# Side-chain replacements in a minibinder against bacterial UDP-2,3-diacylglucosamine diphosphatase

The site on bacterial UDP-2,3-diacylglucosamine diphosphatase poses a mixed chemical problem. Its largely helical surface is rich in aromatic and aliphatic side chains, interspersed with lysine, arginine and asparagine, so a binder must cover nonpolar surface while accommodating charged and polar neighbours. All structures and binding outcomes described here are computed, and none comes from an experiment.

Target sequence: MLPVNSKKTYFISDIHLGLPNRKKSLERELKLVKFLDEIKNDAETIYFVGDIFDFWWEYKSVVPRGFVRFLGKIAQLTDAGIKIIFFTGNHDVWMKDYLAEELGVTILTKELKTEIYKKKFYIAHGDGLGPGDNSYKFLKKIFTNKFLQWCFTRLHPNFAFWLARKWSYNRRKKETHYDFKGTDKELLVLHSEDLLKNDYFDYLIYGHRHFPLIIDIGKSSKHINLGDWLVNYTYGIFDGKDFVLETYKNDAPETFITDLSVVKKIKFF

Starting binder, 74 residues: QSLSARLVQAAFQAAFAFDFFSGDDDEAIEELKKLLDRILKELRELGDKRAVKFLERFRKVFMELFEEMKREAQ

Co-folded model of the target and the binder:
């Protein structure tokens, strides 16, 4: 009872466990487990804001192999009373109850509007929000259609996961090719601005875009992108007063985007 | 196992293998439609009414979602 309990909320997104291959994914998984172990003593709540796995598809009696250390760590943290929330992303199709039942996590498939220590949060993965991105919106409609989900489940699991790796490769190839178009980055900022027309939020937090970003919008709000755990290894911390982005043990320097005009200049050049 | 099941499986494999990130490629979609039509013809010749109903529904739902995406892109 001697130490003052400083409770914090952590935000992580776009881990894409499974990428780029099993060996390198295991290295990133162990890094993530170590991070989770380091924050367990002051973490009250941990939000995983989508695309935790590069592909997740569960069957009635079978789940994907390859993530035992992460899953075990999450279960340990929830058993210890830490609240953990998983948002689904564009790669994490949450069809069943396995992760909720066996890990003790809460799974959210839609945005969350919540209050944390009297600050108002809007939290969403960000896939399919805002105008444009019609190819992704089509894919999302396919994988949220219950009949087509049933059809996909009929594929042999090894073939289905082989397809998923091909989709992931093709999607990443296309998104890297188009990542510097301003419309994609402006879409989530435009979405935040549209939300602020009708509601107030102190913090609007997103994943999906893989670049860490924290900018002021509206009169007193912040728009945040959490980056990823592929190259940036960034995460958000809210201590009840301030929200900051941090980097976890990354040997490469990273730059947080704090001014959207920098992104536009990169796009034009 | 059965020939009908293998044909339906092939149809699912072909449709789900379609590159959703290649954009609006009318030629690729037409080739998929032709493939699905050939498989449906084979299923009808086999007399498997259940497989025909399933694949007709699959084709309808898949193509309606694609047409919806095209309209939203305009």
């Amino acid at each position: 009872m001697l130490p003052v309990n400083s409770k914090k909320t952590y935000f992580i997104s776009d881990i894409h466990l499974g990428l780029p291959n099993r060996k390198k994914s295991l290295e990133r998984e162990l890094k993530l487990v170590k991070f989770l172990d380091e924050i367990k003593n002051d973490a009250e709540t941990i939000y995983f804001v989508g695309d935790i796995f590069d592909f997740w598809w569960e069957y009635k009696s079978v789940v994907p192999r390859g993530f035992v250390r992460f899953l075990g760590k999450i279960a340990q943290l929830t058993d210890a009373g830490i609240k953990i929330i998983f948002f689904t992303g564009n790669h994490d199709v949450w069809m069943k109850d396995y992760l909720a039942e066996e890990l003790g996590v809460t799974i959210l498939t839609k945005e969350l509007k919540t209050e944390i220590y009297k600050k108002k949060f809007y939290i969403a993965h960000g896939d399919g929000l805002g105008p444009g991105d019609n190819s992704y919106k089509f894919l999302k409609k396919i994988f949220t259609n219950k009949f087509l989900q049933w059809c996909f489940t009929r594929l042999h699991p090894n073939f289905a996961f082989w397809l998923a790796r091909k989709w992931s490769y093709n999607r990443r190839k296309k998104e890297t090719h188009y990542d510097f178009k301003g419309t994609d980055k402006e879409l989530l900022v435009l979405h935040s601005e549209d939300l602020l027309k009708n509601d107030y939020f102190d913090y609007l937090i997103y994943g999906h875009r893989h670049f860490p970003l924290i900018i002021d919008i509206g009169k007193s709000s912040k728009h945040i992108n959490l980056g990823d755990w592929l190259v940036n290894y960034t995460y958000g911390i809210f201590d009840g007063k301030d929200f900051v982005l941090e980097t976890y043990k990354n040997d490469a320097p990273e730059t947080f985007i704090t001014d959207l005009s920098v992104v536009k200049k990169i796009k034009f050049f | 196992q059965s020939l009908s099941a293998r044909l339906v499986q092939a149809a699912f494999q072909a449709a789900f293998a379609f590159d959703f990130f290649s954009g609006d490629d009318d030629e690729a979609i037409e080739e998929l439609k032709k493939l699905l039509d050939r498989i449906l013809k084979e299923l009808r010749e086999l007399g498997d009414k259940r497989a025909v109903k399933f694949l007709e529904r699959f084709r309808k739902v898949f193509m309606e979602l694609f047409e919806e995406m095209k309209r939203e892109a305009q």

The starting binder meets the target through helix 1 (interface positions 9 to 21) and helix 3 (54 to 73). Each variant is made from, and compared with, the baseline, meaning the best design up to that point.

(1) In the Phe12→Arg variant, the predicted interaction with the target is greatly weakened. Binder Phe12, in helix 1, rests against target Cys151 and Arg154. The variant has no reliable pose, but a plausible cause is that arginine brings a positive charge next to Arg154. The starting design remains the baseline.

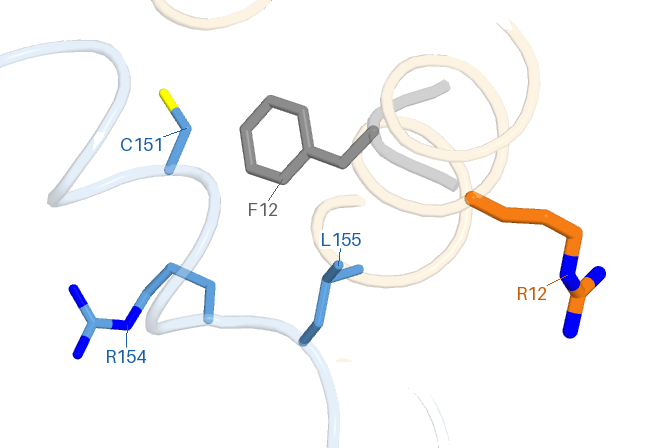
Phe12→Arg laid onto the earlier pose, with the old side chain gray, the new one orange, and target Cys151, Arg154 and Leu155 blue. The close-ups each come from a single predicted structure, whose polar contacts are dashed; the text goes by what most predictions agree on, which may be fewer bonds.

(2) According to the prediction, Phe16→Ile with Asp19→Gln makes the binder far worse at holding the target. In helix 1, Phe16 lies against target Cys151 and Phe152 and has a backbone hydrogen bond to Trp167, while Asp19 only grazes target Asn170. The variant cannot be placed with confidence and is dropped. Lost aromatic packing may be responsible, although neither replacement is tested alone.

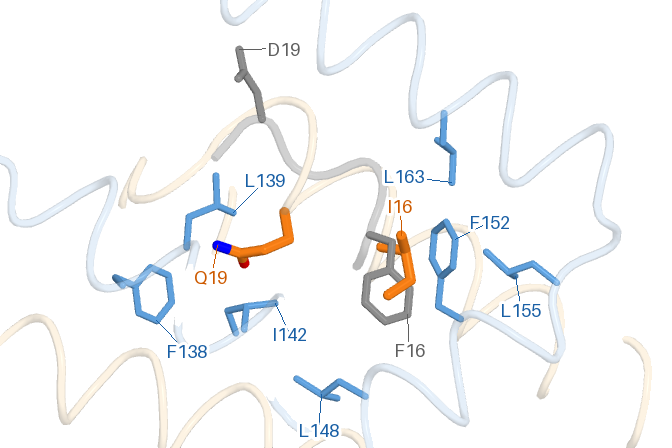
Phe16→Ile and Asp19→Gln, with target residues including Phe138, Ile142, Phe152 and Leu155.

(3) With Phe20→Ile, Phe66→Ile and Glu72→Phe, the binder is predicted to be much looser than the baseline. Binder Phe20 contacts target Phe138, Leu139, Ile142 and Trp167; in helix 3, Phe66 also meets Phe138, and Glu72 forms a salt bridge with target Lys141. No dependable pose results, and the cost of the lost rings cannot be separated from that of the lost charge. The baseline stands.

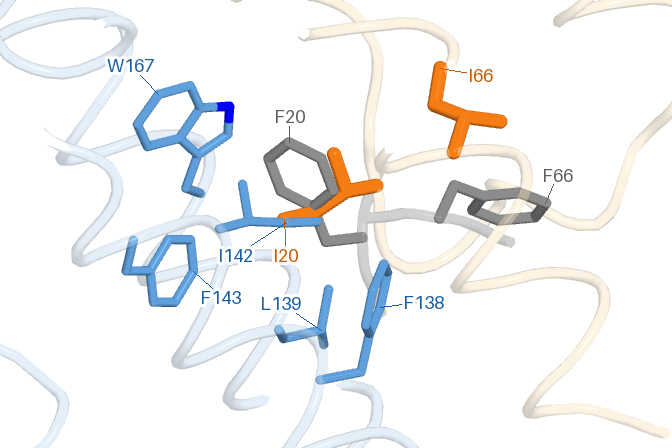
Phe20→Ile and Phe66→Ile, with target Phe138, Leu139, Ile142, Phe143 and Trp167.

(4) Under Phe12→Leu, the interface is expected to become stronger. Leucine only brushes target Cys151, Arg154 and Leu155, whereas the ring presses on the first two, but binder Phe16 gains contact with Leu155. A smaller nonpolar residue may let helix 1 settle more favorably. This variant becomes the baseline.

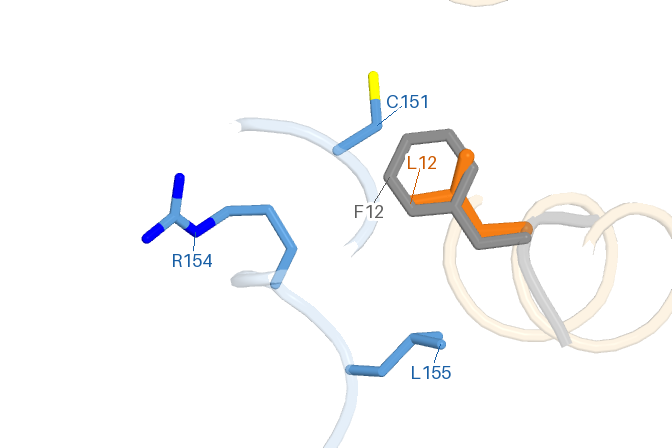
Phe12→Leu, with target Cys151, Arg154 and Leu155.

(5) Given Leu65→Met, Phe66→Val and Glu68→Asp in helix 3, the binder is modelled as an essentially unchanged partner. Met65 keeps target Ile142 and trades Lys141 for Asn145 and Leu148. Val66 loses target Phe138, Asp68 loses the Lys141 salt bridge, and binder Phe21 and Phe62 leave target Arg171 and Ile142, respectively. The methionine contacts may offset these losses. Nothing is carried forward.

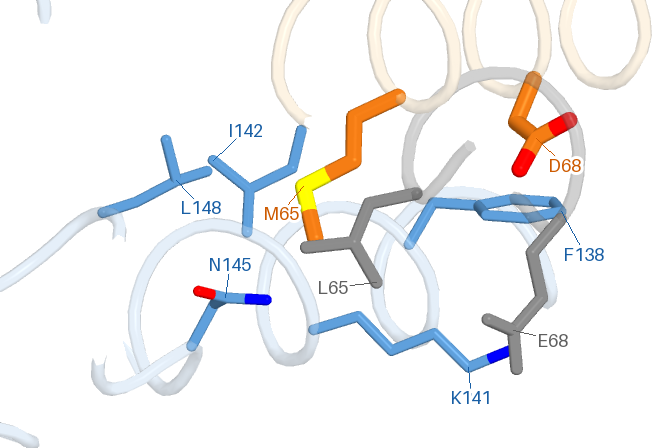
Leu65→Met and Glu68→Asp, with target Phe138, Lys141, Ile142, Asn145 and Leu148.

(6) In the variant carrying Phe54→Tyr and Glu72→Lys, the computed interaction is weakened. Tyr54 in helix 3 preserves the ring's contacts with target Phe147, Trp150 and Cys151, while Lys72 turns a salt bridge with target Lys141 into a meeting of like charges. Repulsion seems the likelier cause, despite a new hydrogen bond from binder Asp19 to target Asn170. The baseline is retained.

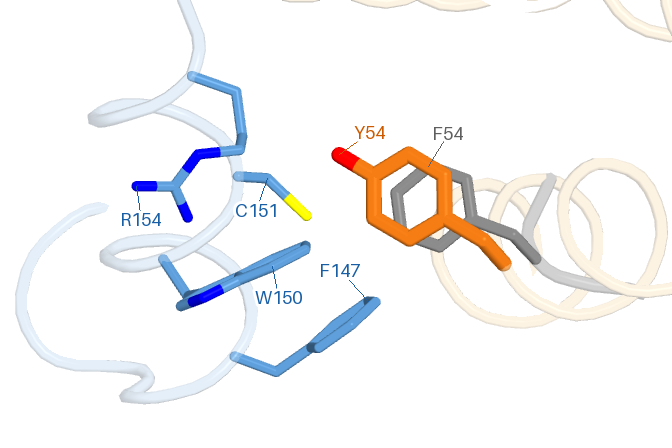
Phe54→Tyr, with target Phe147, Trp150, Cys151 and Arg154.

(7) According to the prediction, Phe21→Leu makes the binder no better or worse at holding the target. Phe21, late in helix 1, contacts target Ser135, Trp167, Arg171 and Lys174, with a backbone hydrogen bond to the last; leucine merely skims Asn170. The ring's contacts therefore appear to add little on balance. The baseline keeps Phe21.

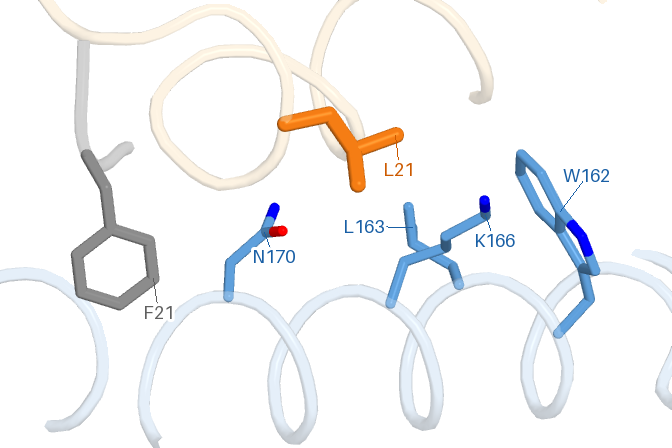
Phe21→Leu, with the old binder laid onto the new pose beside target Trp162, Leu163, Lys166 and Asn170.

(8) With Leu65→Lys and Glu72→Tyr, predicted binding is far looser than the baseline's. Binder Leu65 sits against target Lys141 and Ile142, and Glu72 pairs with the same lysine. No credible pose is obtained, but adding a positive charge while removing a negative one is probably unfavorable beside Lys141. Neither replacement is kept.

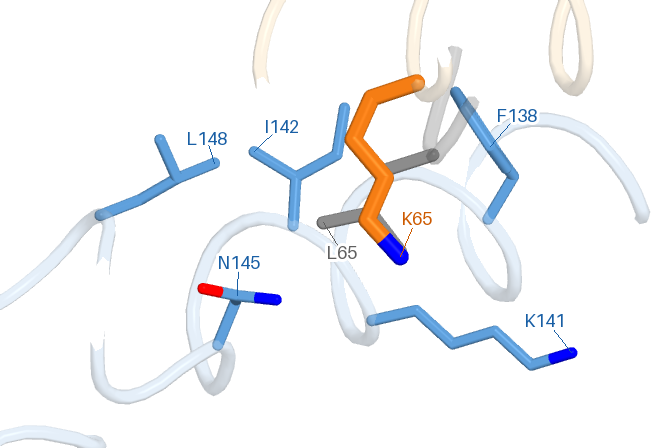
Leu65→Lys, with target Phe138, Lys141, Ile142, Asn145 and Leu148.

(9) Under Phe21→Leu and Phe66→Tyr, the modelled interface becomes stronger. Leu21 exchanges the ring's contacts for target Leu163 and Lys166, and Tyr66 stays against target Phe138. Because Phe21→Leu alone is neutral in variant 7, the gain appears to need Tyr66, by itself or together with Leu21. The contacts show no specific role for its hydroxyl. Both replacements enter the baseline.

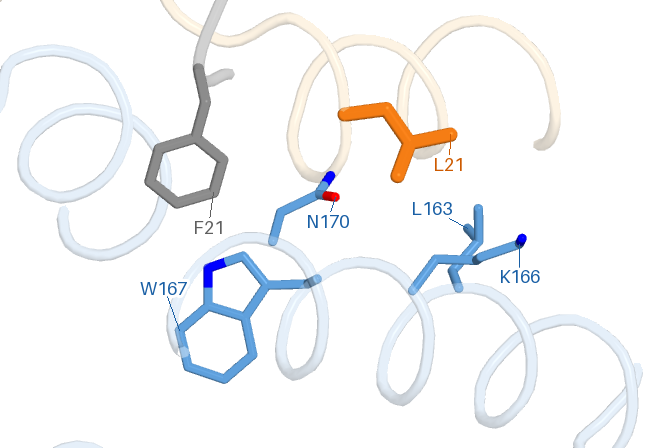
Phe21→Leu, with the old binder laid onto the new pose beside target Leu163, Lys166, Trp167 and Asn170.

(10) If Glu68→Arg is introduced, the binder is predicted to be a much looser partner. Glu68 forms a salt bridge with target Lys141, whereas arginine lies against Phe138 in a shifted pose. Binder Glu72 also loses its bridge, and Phe62 and Tyr66 leave target Ile142 and Phe138, although helix 1 gains some contacts. Since variant 5 tolerates losing the Glu68 bridge, the reversed charge and wider disturbance probably matter more. Glu68 stays.

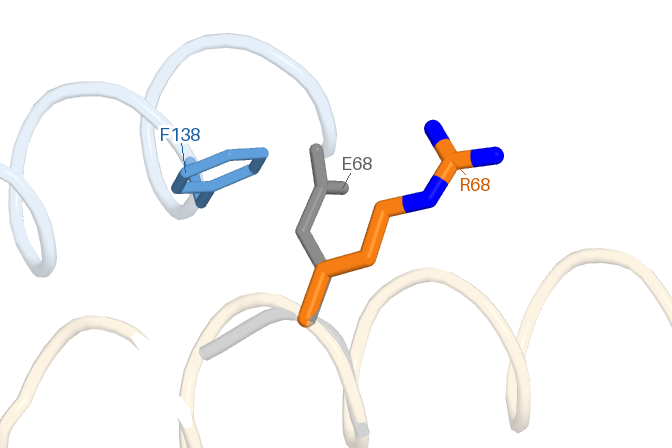
Glu68→Arg, with the old binder laid onto the new pose beside target Phe138.

(11) In the variant combining Asp19→Ile, Phe54→Tyr and Phe58→Leu, the predicted interaction is preserved. In this baseline, Asp19 lies against target Phe138, Leu139 and Ile142, and isoleucine keeps the latter two. Tyr54 retains its position's contacts, Leu58 barely reaches the former ring's partners (target Phe147, Leu148 and Cys151), and binder Leu12 gains Cys151. Removing a charge from nonpolar surroundings may balance thinner packing at 58. The baseline is unchanged.

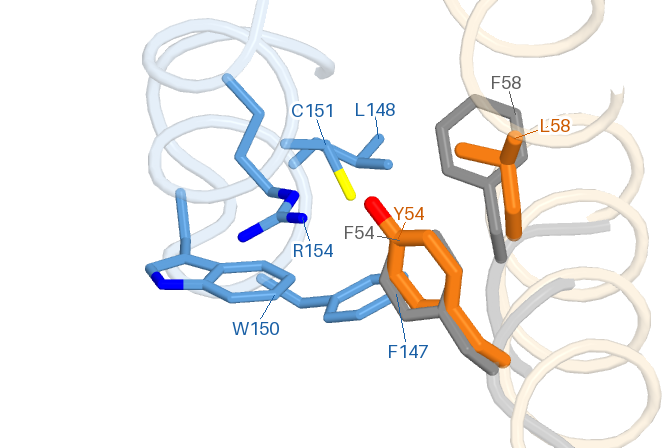
Phe54→Tyr and Phe58→Leu, with target Phe147, Leu148, Trp150, Cys151 and Arg154.

(12) By the prediction, Phe20→Thr with Met69→Gln leaves the binder about as good at holding the target. Baseline Phe20 sits among target Leu139, Phe143, Phe152, Leu163, Ala164 and Trp167, while threonine reaches only Lys166. Gln69 keeps methionine's contacts with target Phe138 and Lys141, adds Lys137, and turns packing against Asn134 into a hydrogen bond. Binder Asp25 bonds to target Ser135 and Ala73 meets Asn134, though Leu65 leaves Ile142. New polar contacts may compensate for the ring. The variant is not adopted.

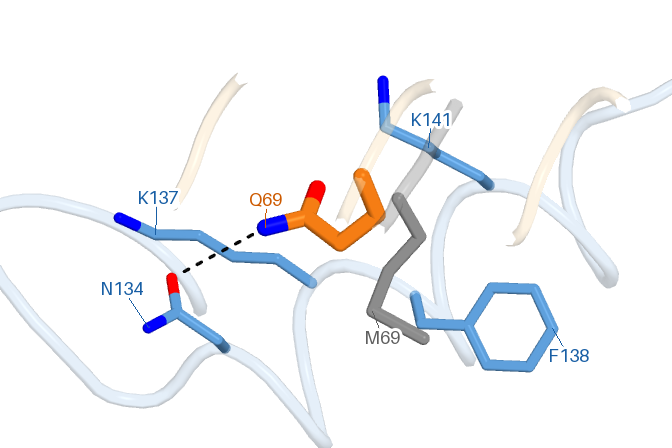
Met69→Gln, with target Asn134, Lys137, Phe138 and Lys141.

(13) With Gln13→Pro, the binder is computed to be far looser than the baseline. Proline keeps glutamine's contact with target Phe159 and adds Leu155, so the contacts do not explain the loss. Lacking a backbone amide hydrogen, proline probably disrupts helix 1. Gln13 is retained.

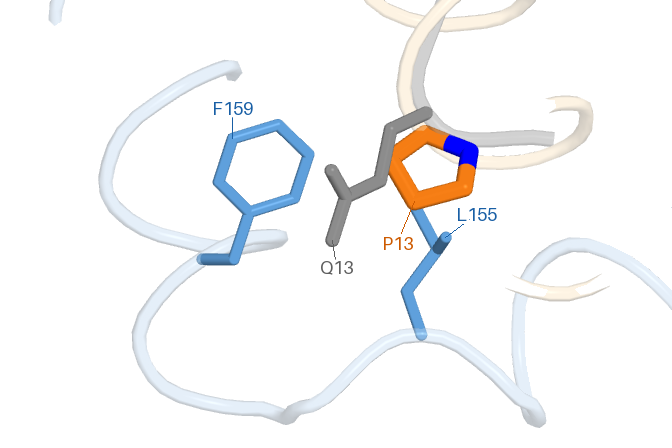
Gln13→Pro, with target Leu155 and Phe159.

(14) Under Leu21→Phe, Phe58→Ile and Glu68→Phe, the interface is expected to become much weaker. In the baseline, Leu21 meets target Leu163 and Lys166, Phe58 covers target Phe147, Leu148 and Cys151, and Glu68 pairs with target Lys141. The variant yields no trustworthy pose and is set aside. Each position tolerates some change in other variants, so the cost may come from these particular side chains or their combination.

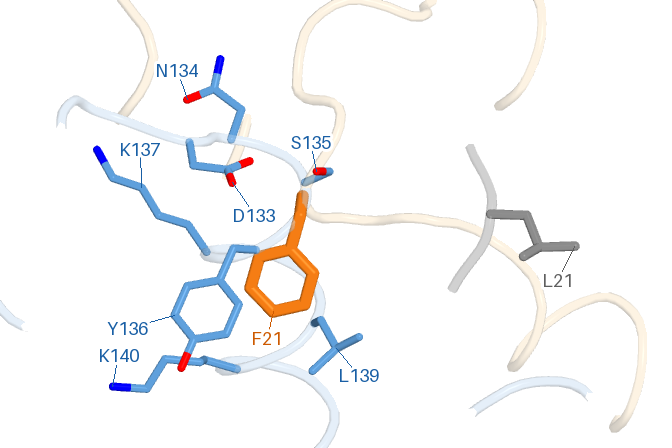
Leu21→Phe laid onto the earlier pose, with target residues including Asn134, Ser135, Tyr136 and Leu139.

(15) Given Asp19→Ala, Val61→Thr and Ala73→Ser, the binder is modelled as a tighter partner. Ala19 takes a carboxylate away from nonpolar surface and touches only target Phe138. Thr61 keeps valine's contacts with target Phe147 and Leu148, and Ser73 hydrogen-bonds to target Asn134, which alanine scarcely reaches. Binder Leu12 gains target Arg154, while Leu65 loses Ile142. Charge removal and the new bond are both plausible contributors, but neither is isolated. All three replacements join the baseline.

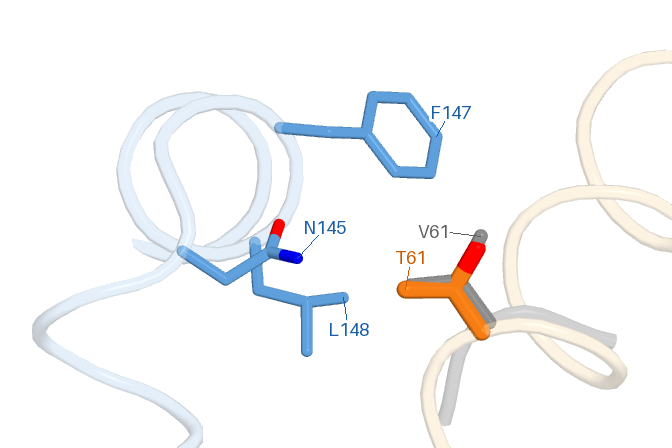
Val61→Thr, with target Asn145, Phe147 and Leu148.

(16) In the Phe20→Pro variant, the predicted interaction is weakened. Phe20 fills a pocket of target Phe55, Leu139, Phe143, Phe152, Leu163, Ala164 and Trp167; proline keeps only Trp167 and adds a backbone hydrogen bond to Ser135. Binder Phe16 gains a backbone bond to Trp167, but Leu12 leaves target Arg154, and Phe18 and Ala19 leave target Phe138. Since threonine is tolerated in variant 12, helix distortion may compound the lost packing. The baseline stands.

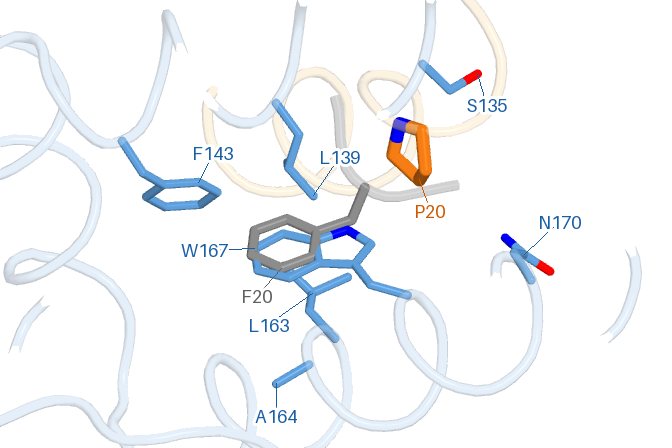
Phe20→Pro, with target residues including Ser135, Leu139, Phe143, Leu163 and Trp167.

The best design overall is variant 15, predicted to bind far better than the start and with a confidently modelled interface. It carries Phe12→Leu, Asp19→Ala, Phe21→Leu, Val61→Thr, Phe66→Tyr and Ala73→Ser.

Final sequence: QSLSARLVQAALQAAFAFAFLSGDDDEAIEELKKLLDRILKELRELGDKRAVKFLERFRKTFMELYEEMKRESQ

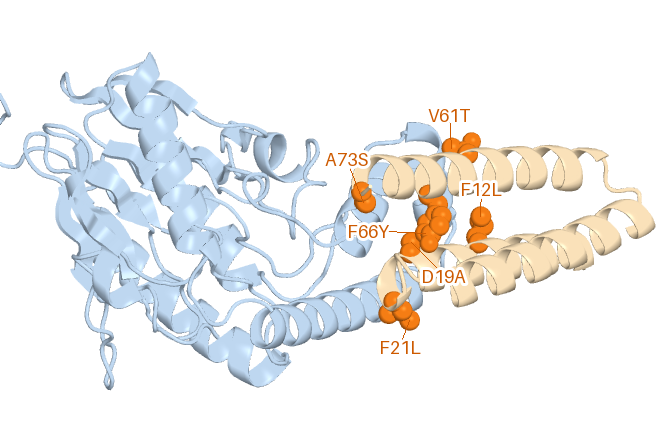
The final complex, with the target pale blue, the binder pale orange, and side chains that differ from the start as orange spheres.

The predictions favor a binder with a broad nonpolar face and acidic residues beside target Lys141. On helix 1, Phe16 covers target Ile142, Cys151, Phe152 and Leu155, and Phe20 fills the pocket by Trp167, although Thr20 is tolerated alongside Gln69. Smaller nonpolar residues suit the flanks: leucine at 12 and, as parts of combined changes, alanine at 19 and leucine at 21. On helix 3, the favored arrangement places aromatic rings at 54 and 58, with Thr61, around target Phe147, and Phe62 and Tyr66 against target Phe138. Glu68 and Glu72 pair with Lys141, and Ser73 offers a hydrogen bond to target Asn134. The predictions argue against proline within helix 1, against exchanging interface rings for isoleucine in the combinations tried, and against positive charge at binder position 12, near target Arg154, or at 65, 68 and 72, near target Lys141.